Nanobody mutations against a Lachnospiraceae cytidylate kinase

The target was cytidylate kinase from Lachnospiraceae, possibly a single domain of it.

Target sequence: MEYKVITISRNYGSHGHELAQKLSERLGIPYYDRDFVRKTAAESGFSQELIDEDGEKIKIGTKLIEMLSPASLNSSHDEIFKAQSRVVLELSESPCIIVGRCSNYILREAGIPSFDIYLTADRSWRIDNALNHKVKKEQVTEQYITKKDNERSDYYKLYTGRPMGMASDYTVCLDVGKIGMDRCVDIICNLLK

Starting nanobody, numbered sequentially along the chain: QVQLVESVGGLVQPGDSLRLSCAASGPTVGFWTMAWFRQVPGKEREFVSHINFLDITYYADSVEGRFTISRDSAKRTVYLQMNTLAPEDTAAYYCAAARPGRGRARRPEDYDSWGQGTLVTVSS

Predicted starting complex, target first:
Amino acid sequence: MEYKVITISRNYGSHGHELAQKLSERLGIPYYDRDFVRKTAAESGFSQELIDEDGEKIKIGTKLIEMLSPASLNSSHDEIFKAQSRVVLELSESPCIIVGRCSNYILREAGIPSFDIYLTADRSWRIDNALNHKVKKEQVTEQYITKKDNERSDYYKLYTGRPMGMASDYTVCLDVGKIGMDRCVDIICNLLK
Amino acid sequence: QVQLVESVGGLVQPGDSLRLSCAASGPTVGFWTMAWFRQVPGKEREFVSHINFLDITYYADSVEGRFTISRDSAKRTVYLQMNTLAPEDTAAYYCAAARPGRGRARRPEDYDSWGQGTLVTVSS
């Protein structure tokens, strides 16, 4: 395989975690989701209270903010992203799949080759299928999906300077709603040969 | 809105060392690529060195091995340590910053913000 690292970026509700899991099984390599990267970055000595699980609406209104100087508030966000970047780089030393966290951009900036996937689907599909998976159905409305997509897009643009989902930033972009998950896996595995 | 302020340069003898600093302020500047350029009057700005947000560095051939770029993220300051200075290093030195997503920014046109410049003179 020419690439040892696969990255998955995605719209909310397009089942990026499921893609990662299925690819991991087919290729025999581990996958790391955003929660793993967040937790591992927190363990590297950076303040755990400053790292947002979703990486979007960070409310820096914790009691630790009162202990930080006002001049360091933006630097605290910088340190969180840098810590997560270091985790991405360490994981990339071995074959793996990394979900989210601007991993495609981080690896590109480090000069590390990666196979970069963008997974998407129509908003209606993502609403219907997110309800089928895990959350209370009342919580996943059109407004909820739009909010989550905007939070991801804003996070990506803040740290990379680029809009999320630009076709030129990825090796392949796939519509899981039209293609189907198993067929997406087959396509990706065939491209990696 | 990124602002860059270089330290005072100086007059030194050949073989001396000098350290320049550049304080950066503005939104998200910690993720920008920071660089040093230099300019001799009548010539175009010449790339010296840059450092990206991962602390990955690159140097022009003429300074590699003698100059070191570094960054202090907490102070939002980038440094240029210049060792074994020669008269050929005499120039105005400029700090520059490029927004994320510029790739390997090596040309002046790749940089979005510039300092005022500071003069370094190596006497002959």

All structures and changes in binding described here were computed, and none was measured.

The first mutant carried Phe53Leu in CDR2. The starting nanobody could not be placed reliably on the target, so Phe53 had no assignable contacts. The mutant showed a predicted loss in affinity and was dropped. It had no reliable pose either, leaving the cost of the smaller side chain unexplained.

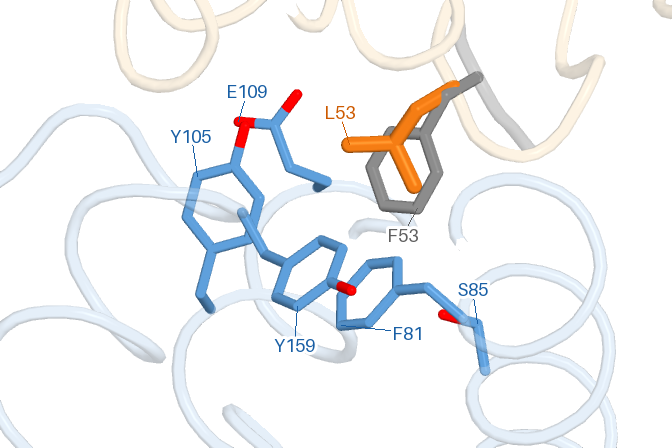
Phe53Leu near target Phe81, Tyr105 and Glu109, with the old side chain in gray, the new one in orange and target residues in blue, as in all close-ups. Each close-up shows one of several predicted models, with close polar atoms joined by dashes; some don't hold up in repeat predictions, and the text doesn't count them.

Thr28Ile replaced a small polar CDR1 residue, also without known contacts, with a hydrophobic one. This mutant was predicted to bind more weakly than the parent. Its placement remained uncertain, so no structural reason could be given.

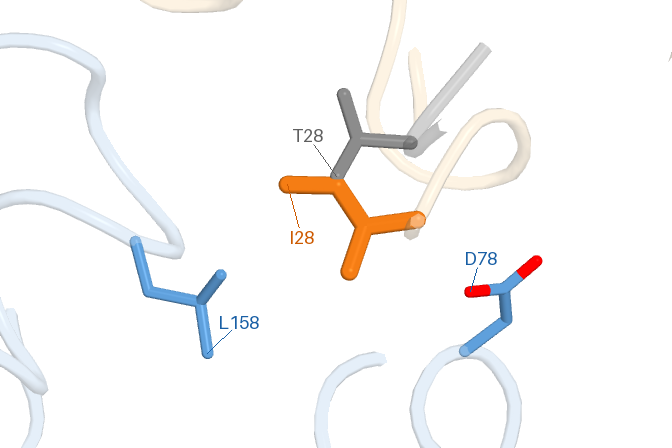
Thr28Ile with target Asp78 and Leu158.

Thr28Arg/Gly30Trp put two large side chains into CDR1, at positions with no defined partners. The pair seemed to help predicted binding and became the parent. A pose now emerged in which Arg28 formed a salt bridge with target Asp78 and lay against Asp78 and Leu158, while Trp30 only grazed target Lys82. The charge pair may have anchored the loop, though this mutant could not separate the two mutations.

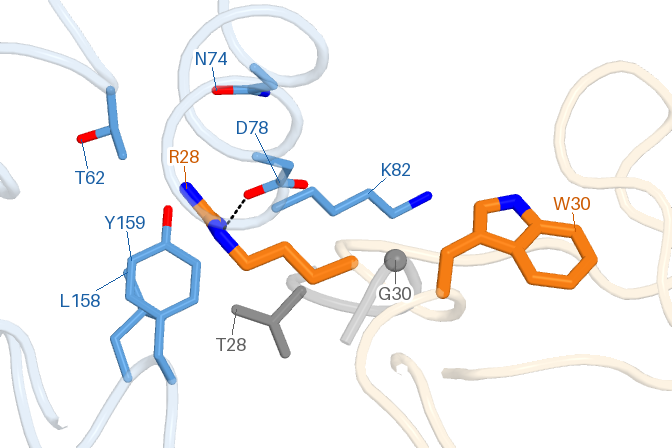
Thr28Arg/Gly30Trp with target Asp78, Lys82 and Leu158.

Phe53Trp enlarged a CDR2 ring that rested on target Phe81, Tyr105 and Glu109. Modelled binding improved, and the mutation was kept. Trp53 retained Phe81 and Tyr105, reached target Ser85 and Ile106, and hydrogen-bonded to target Glu109. The backbone of binder Gly101 also gained a hydrogen bond to target Arg162. The indole probably suited this patch because it offered both a broader face and an NH donor, which phenylalanine lacks.

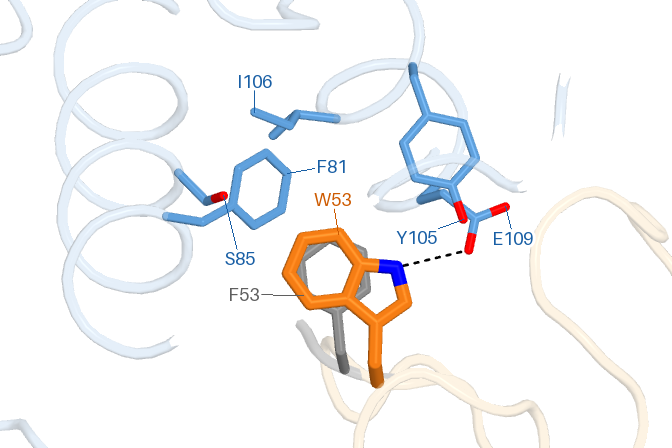
Phe53Trp with target Phe81, Ser85, Tyr105, Ile106 and Glu109.

Pro100Asn changed a CDR3 residue that sat against target Thr160. The prediction was a loss in affinity, and proline stayed. Asn100 kept that contact and added hydrogen bonds to the backbone of target Leu158 and Tyr159, so the contacts did not explain the loss. Giving up proline's rigidity may have offset the new bonds in this parent.

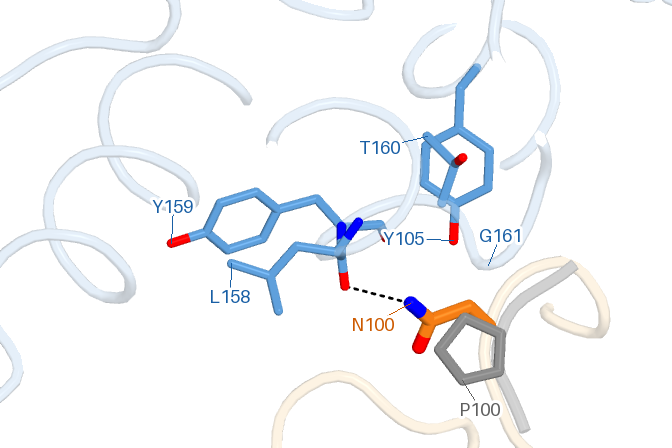
Pro100Asn with target Leu158, Tyr159 and Thr160.

Arg28Gly removed the side chain that paired with target Asp78 and leaned on Leu158. The mutant was expected to bind much more weakly than the parent, and it no longer had a dependable pose. Trp30 was still present, which suggested that the arginine was the main anchor in CDR1.

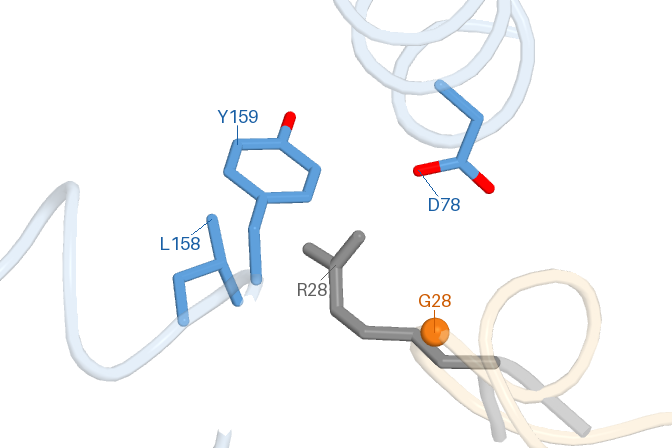
Arg28Gly with target Asp78, Leu158 and Tyr159.

Trp30Arg put a second positive charge near target Asp78, which Trp30 touched in this parent. It seemed to hurt predicted binding and was not kept. Arg30 contacted target Asn74 and formed its own salt bridge with Asp78, but the pose shifted. Arg28 lost its salt bridge, and binder Phe31 came away from target Asp78 and Phe81. The arginines probably competed for one carboxylate, and new contacts made by Arg28 and Trp53 apparently did not compensate.

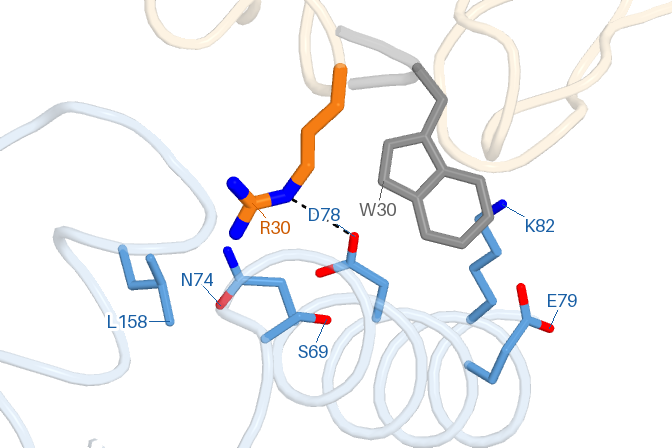
Trp30Arg with target Asn74, Asp78 and Lys82.

Asn52Pro/Gly101Ala altered two loops. In CDR2, Asn52 had hydrogen-bonded to the backbone of target Glu109, and in CDR3 the Gly101 backbone had bonded to the target's Thr160 backbone and to Arg162. Computed binding weakened sharply, and no reliable pose remained. Proline cannot donate a hydrogen bond, and alanine may have crowded a close backbone approach, but either mutation or both could have been responsible.

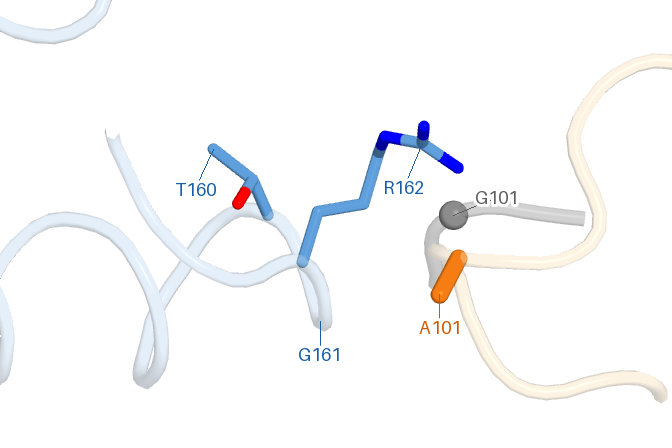
Gly101Ala, with the mutant laid onto the parent's pose, beside target Thr160, Gly161 and Arg162.

Trp53Ile replaced the ring that covered target Phe81, Ser85, Tyr105 and Ile106 and bonded to Glu109. The result was a large predicted loss in affinity. Ile53 reached only Phe81. Neighboring Leu54 moved from target Glu109 and Ala110 to Ile106, the Gly101 bond to target Arg162 disappeared, and binder Arg71 came close to the similarly charged target Lys82. Together with the earlier leucine result, this suggested that the site needed a broad aromatic face and that hydrophobicity alone was insufficient.

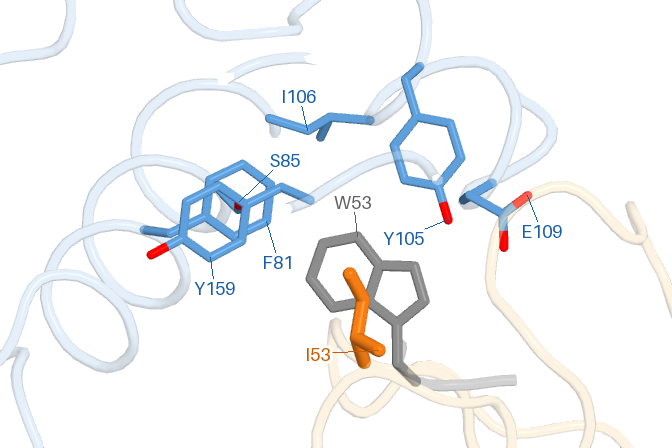
Trp53Ile with target Phe81, Ser85, Tyr105, Ile106 and Glu109.

Arg28Pro exchanged the arginine touching target Asp78 and Leu158 for a short, rigid residue. The mutant was predicted to bind far more weakly than the parent and could not be placed with confidence. Flexible glycine and rigid proline had fared alike, which pointed to the missing charged side chain as the shared cause.

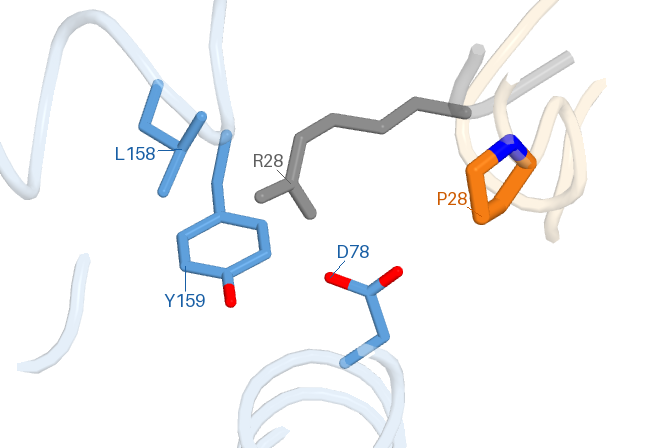
Arg28Pro with target Asp78, Leu158 and Tyr159.

Phe31Leu trimmed a CDR1 residue that lay against target Asp78, Phe81 and Tyr159. It seemed to help modelled binding, and this mutant became the parent. Leu31 itself kept only Tyr159, but Arg28 now packed against target Asp78 and Trp30 reached Tyr159. The smaller side chain probably let its neighbors settle closer to the target.

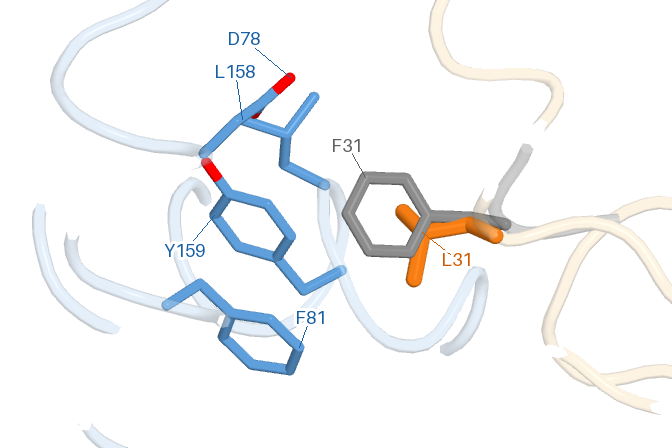
Phe31Leu with target Asp78, Phe81 and Tyr159.

Tyr58Lys/Pro100Asn combined a change at a CDR2 position lacking any persistent contact with replacement of the proline against target Thr160. Predicted binding held about steady, and the parent was retained. Lys58 found no lasting partner. Asn100 again touched Thr160 and bonded to the backbone of target Leu158 and Tyr159, and the Gly101 backbone gained a bond to target Tyr105. The earlier penalty for Asn100 did not show, but both Lys58 and Leu31 were new to the comparison, so the reason was unclear.

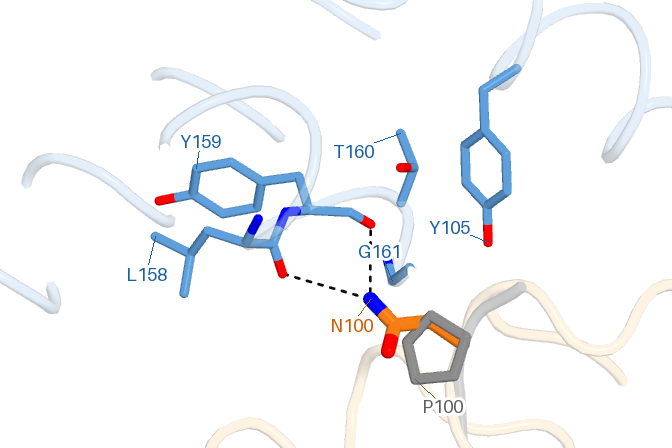
Pro100Asn with target Tyr105, Leu158, Tyr159 and Thr160.

Glu109Gly removed the nanobody's own Glu109, a CDR3 residue with no stable target contact. There was essentially no change in computed affinity, and the mutation was not adopted. Glycine made no steady contact either, consistent with a position outside the interface.

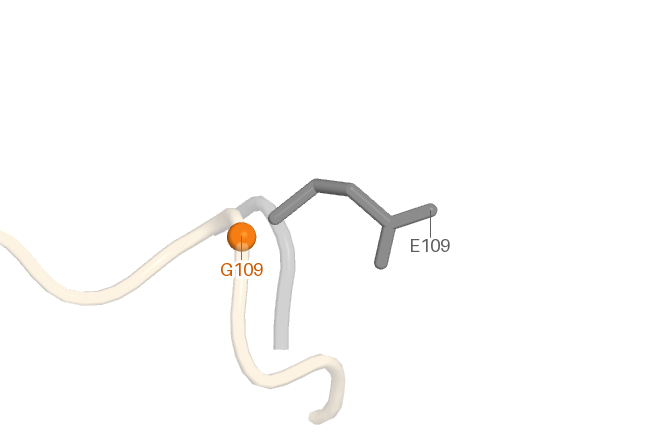
Binder Glu109Gly, with no target residue close enough to be drawn.

Ile56Val shortened a CDR2 side chain that rested on target Ala110. The mutant was expected to bind about as strongly as the parent, which stayed unchanged. Valine still reached Ala110, so the extra carbon of isoleucine probably contributed little.

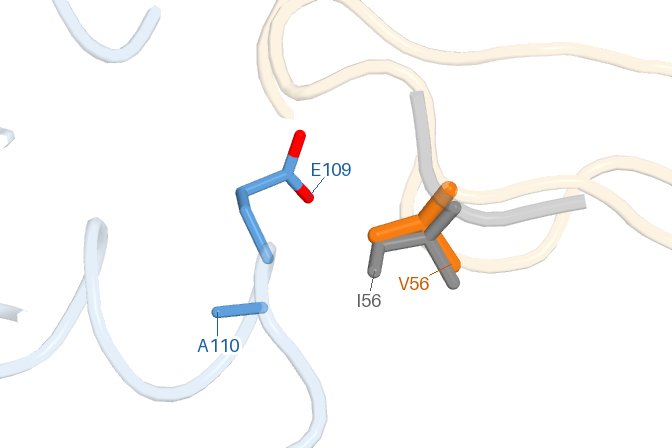
Ile56Val with target Glu109 and Ala110.

Trp30Ser/Ile56Val paired that shortening beside target Ala110 with removal of the CDR1 indole, which by then hydrogen-bonded to target Asp78 and touched Asp78, Phe81, Lys82 and Tyr159. The pair seemed neutral for predicted binding and was not carried forward. Val56 kept Ala110, while Ser30 only brushed target Glu79 and Lys82. Leu31 picked up target Asp78 and Lys82, and Arg28 bonded to the Leu158 backbone, although Gly101 lost its bond to Arg162. Since Ile56Val alone had been neutral, Trp30 appeared dispensable despite its many contacts, perhaps because its neighbors filled in.

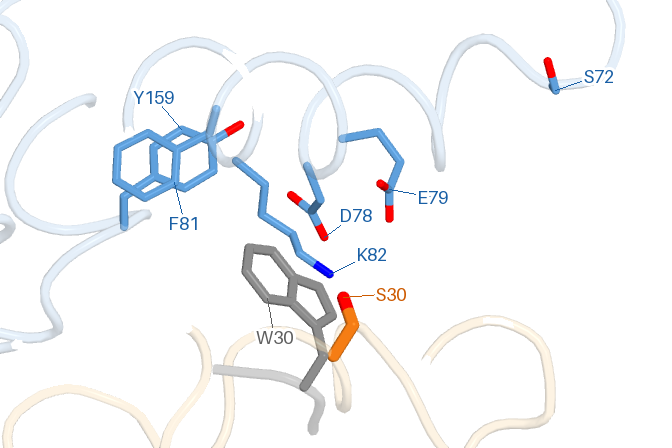
Trp30Ser with target Asp78, Glu79, Phe81, Lys82 and Tyr159.

Arg28His put a shorter, mostly neutral side chain in place of the arginine that contacted target Leu158 and formed the salt bridge with Asp78. Modelled binding weakened greatly, and arginine stayed. His28 touched target Asn74 and Leu158 and hydrogen-bonded to Asp78, but the salt bridge was gone. Ile56 also lost target Ala110, and Gly101 lost its bond to Arg162. A hydrogen bond alone apparently could not replace arginine's charge and reach.

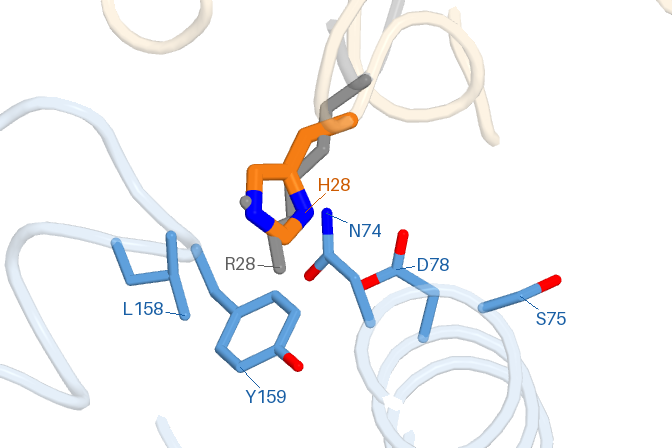
Arg28His with target Asn74, Asp78 and Leu158.

The best design overall was Thr28Arg/Gly30Trp/Phe31Leu/Phe53Trp. It had a confidently modelled interface and was predicted to bind far better than the starting nanobody.

Final sequence: QVQLVESVGGLVQPGDSLRLSCAASGPRVWLWTMAWFRQVPGKEREFVSHINWLDITYYADSVEGRFTISRDSAKRTVYLQMNTLAPEDTAAYYCAAARPGRGRARRPEDYDSWGQGTLVTVSS

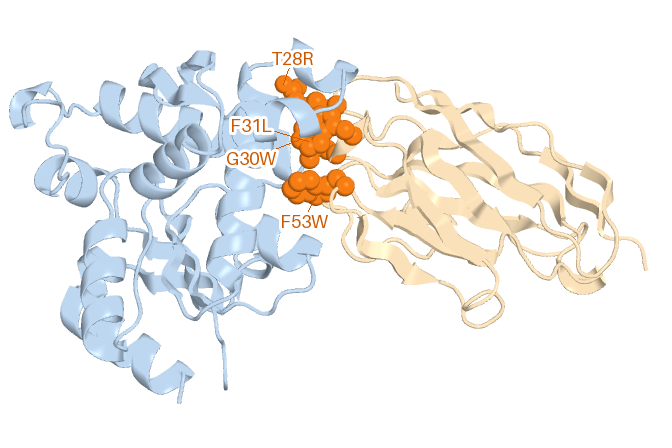
The final complex, with the target in pale blue, the nanobody in pale orange and the side chains that differ from the start as orange spheres.

For this target, the predictions favored two main anchors. One was arginine at binder position 28, paired with target Asp78 and lying against Leu158. The other was tryptophan at 53, spread over target Phe81, Ser85, Tyr105 and Ile106 and bonded to Glu109. Leucine was preferred to phenylalanine at 31, beside target Tyr159. Binder Asn52 and Gly101 supplied hydrogen bonds and were best left in place, although they were only mutated together, and Pro100 was the safer choice against target Thr160. Leu54 and either isoleucine or valine at 56 covered target Ala110. Position 30 tolerated tryptophan or serine, and binder positions 58 and 109 made no steady contact. The changes to avoid were losing the charge at 28, placing an aliphatic residue at 53, and adding a competing arginine at 30.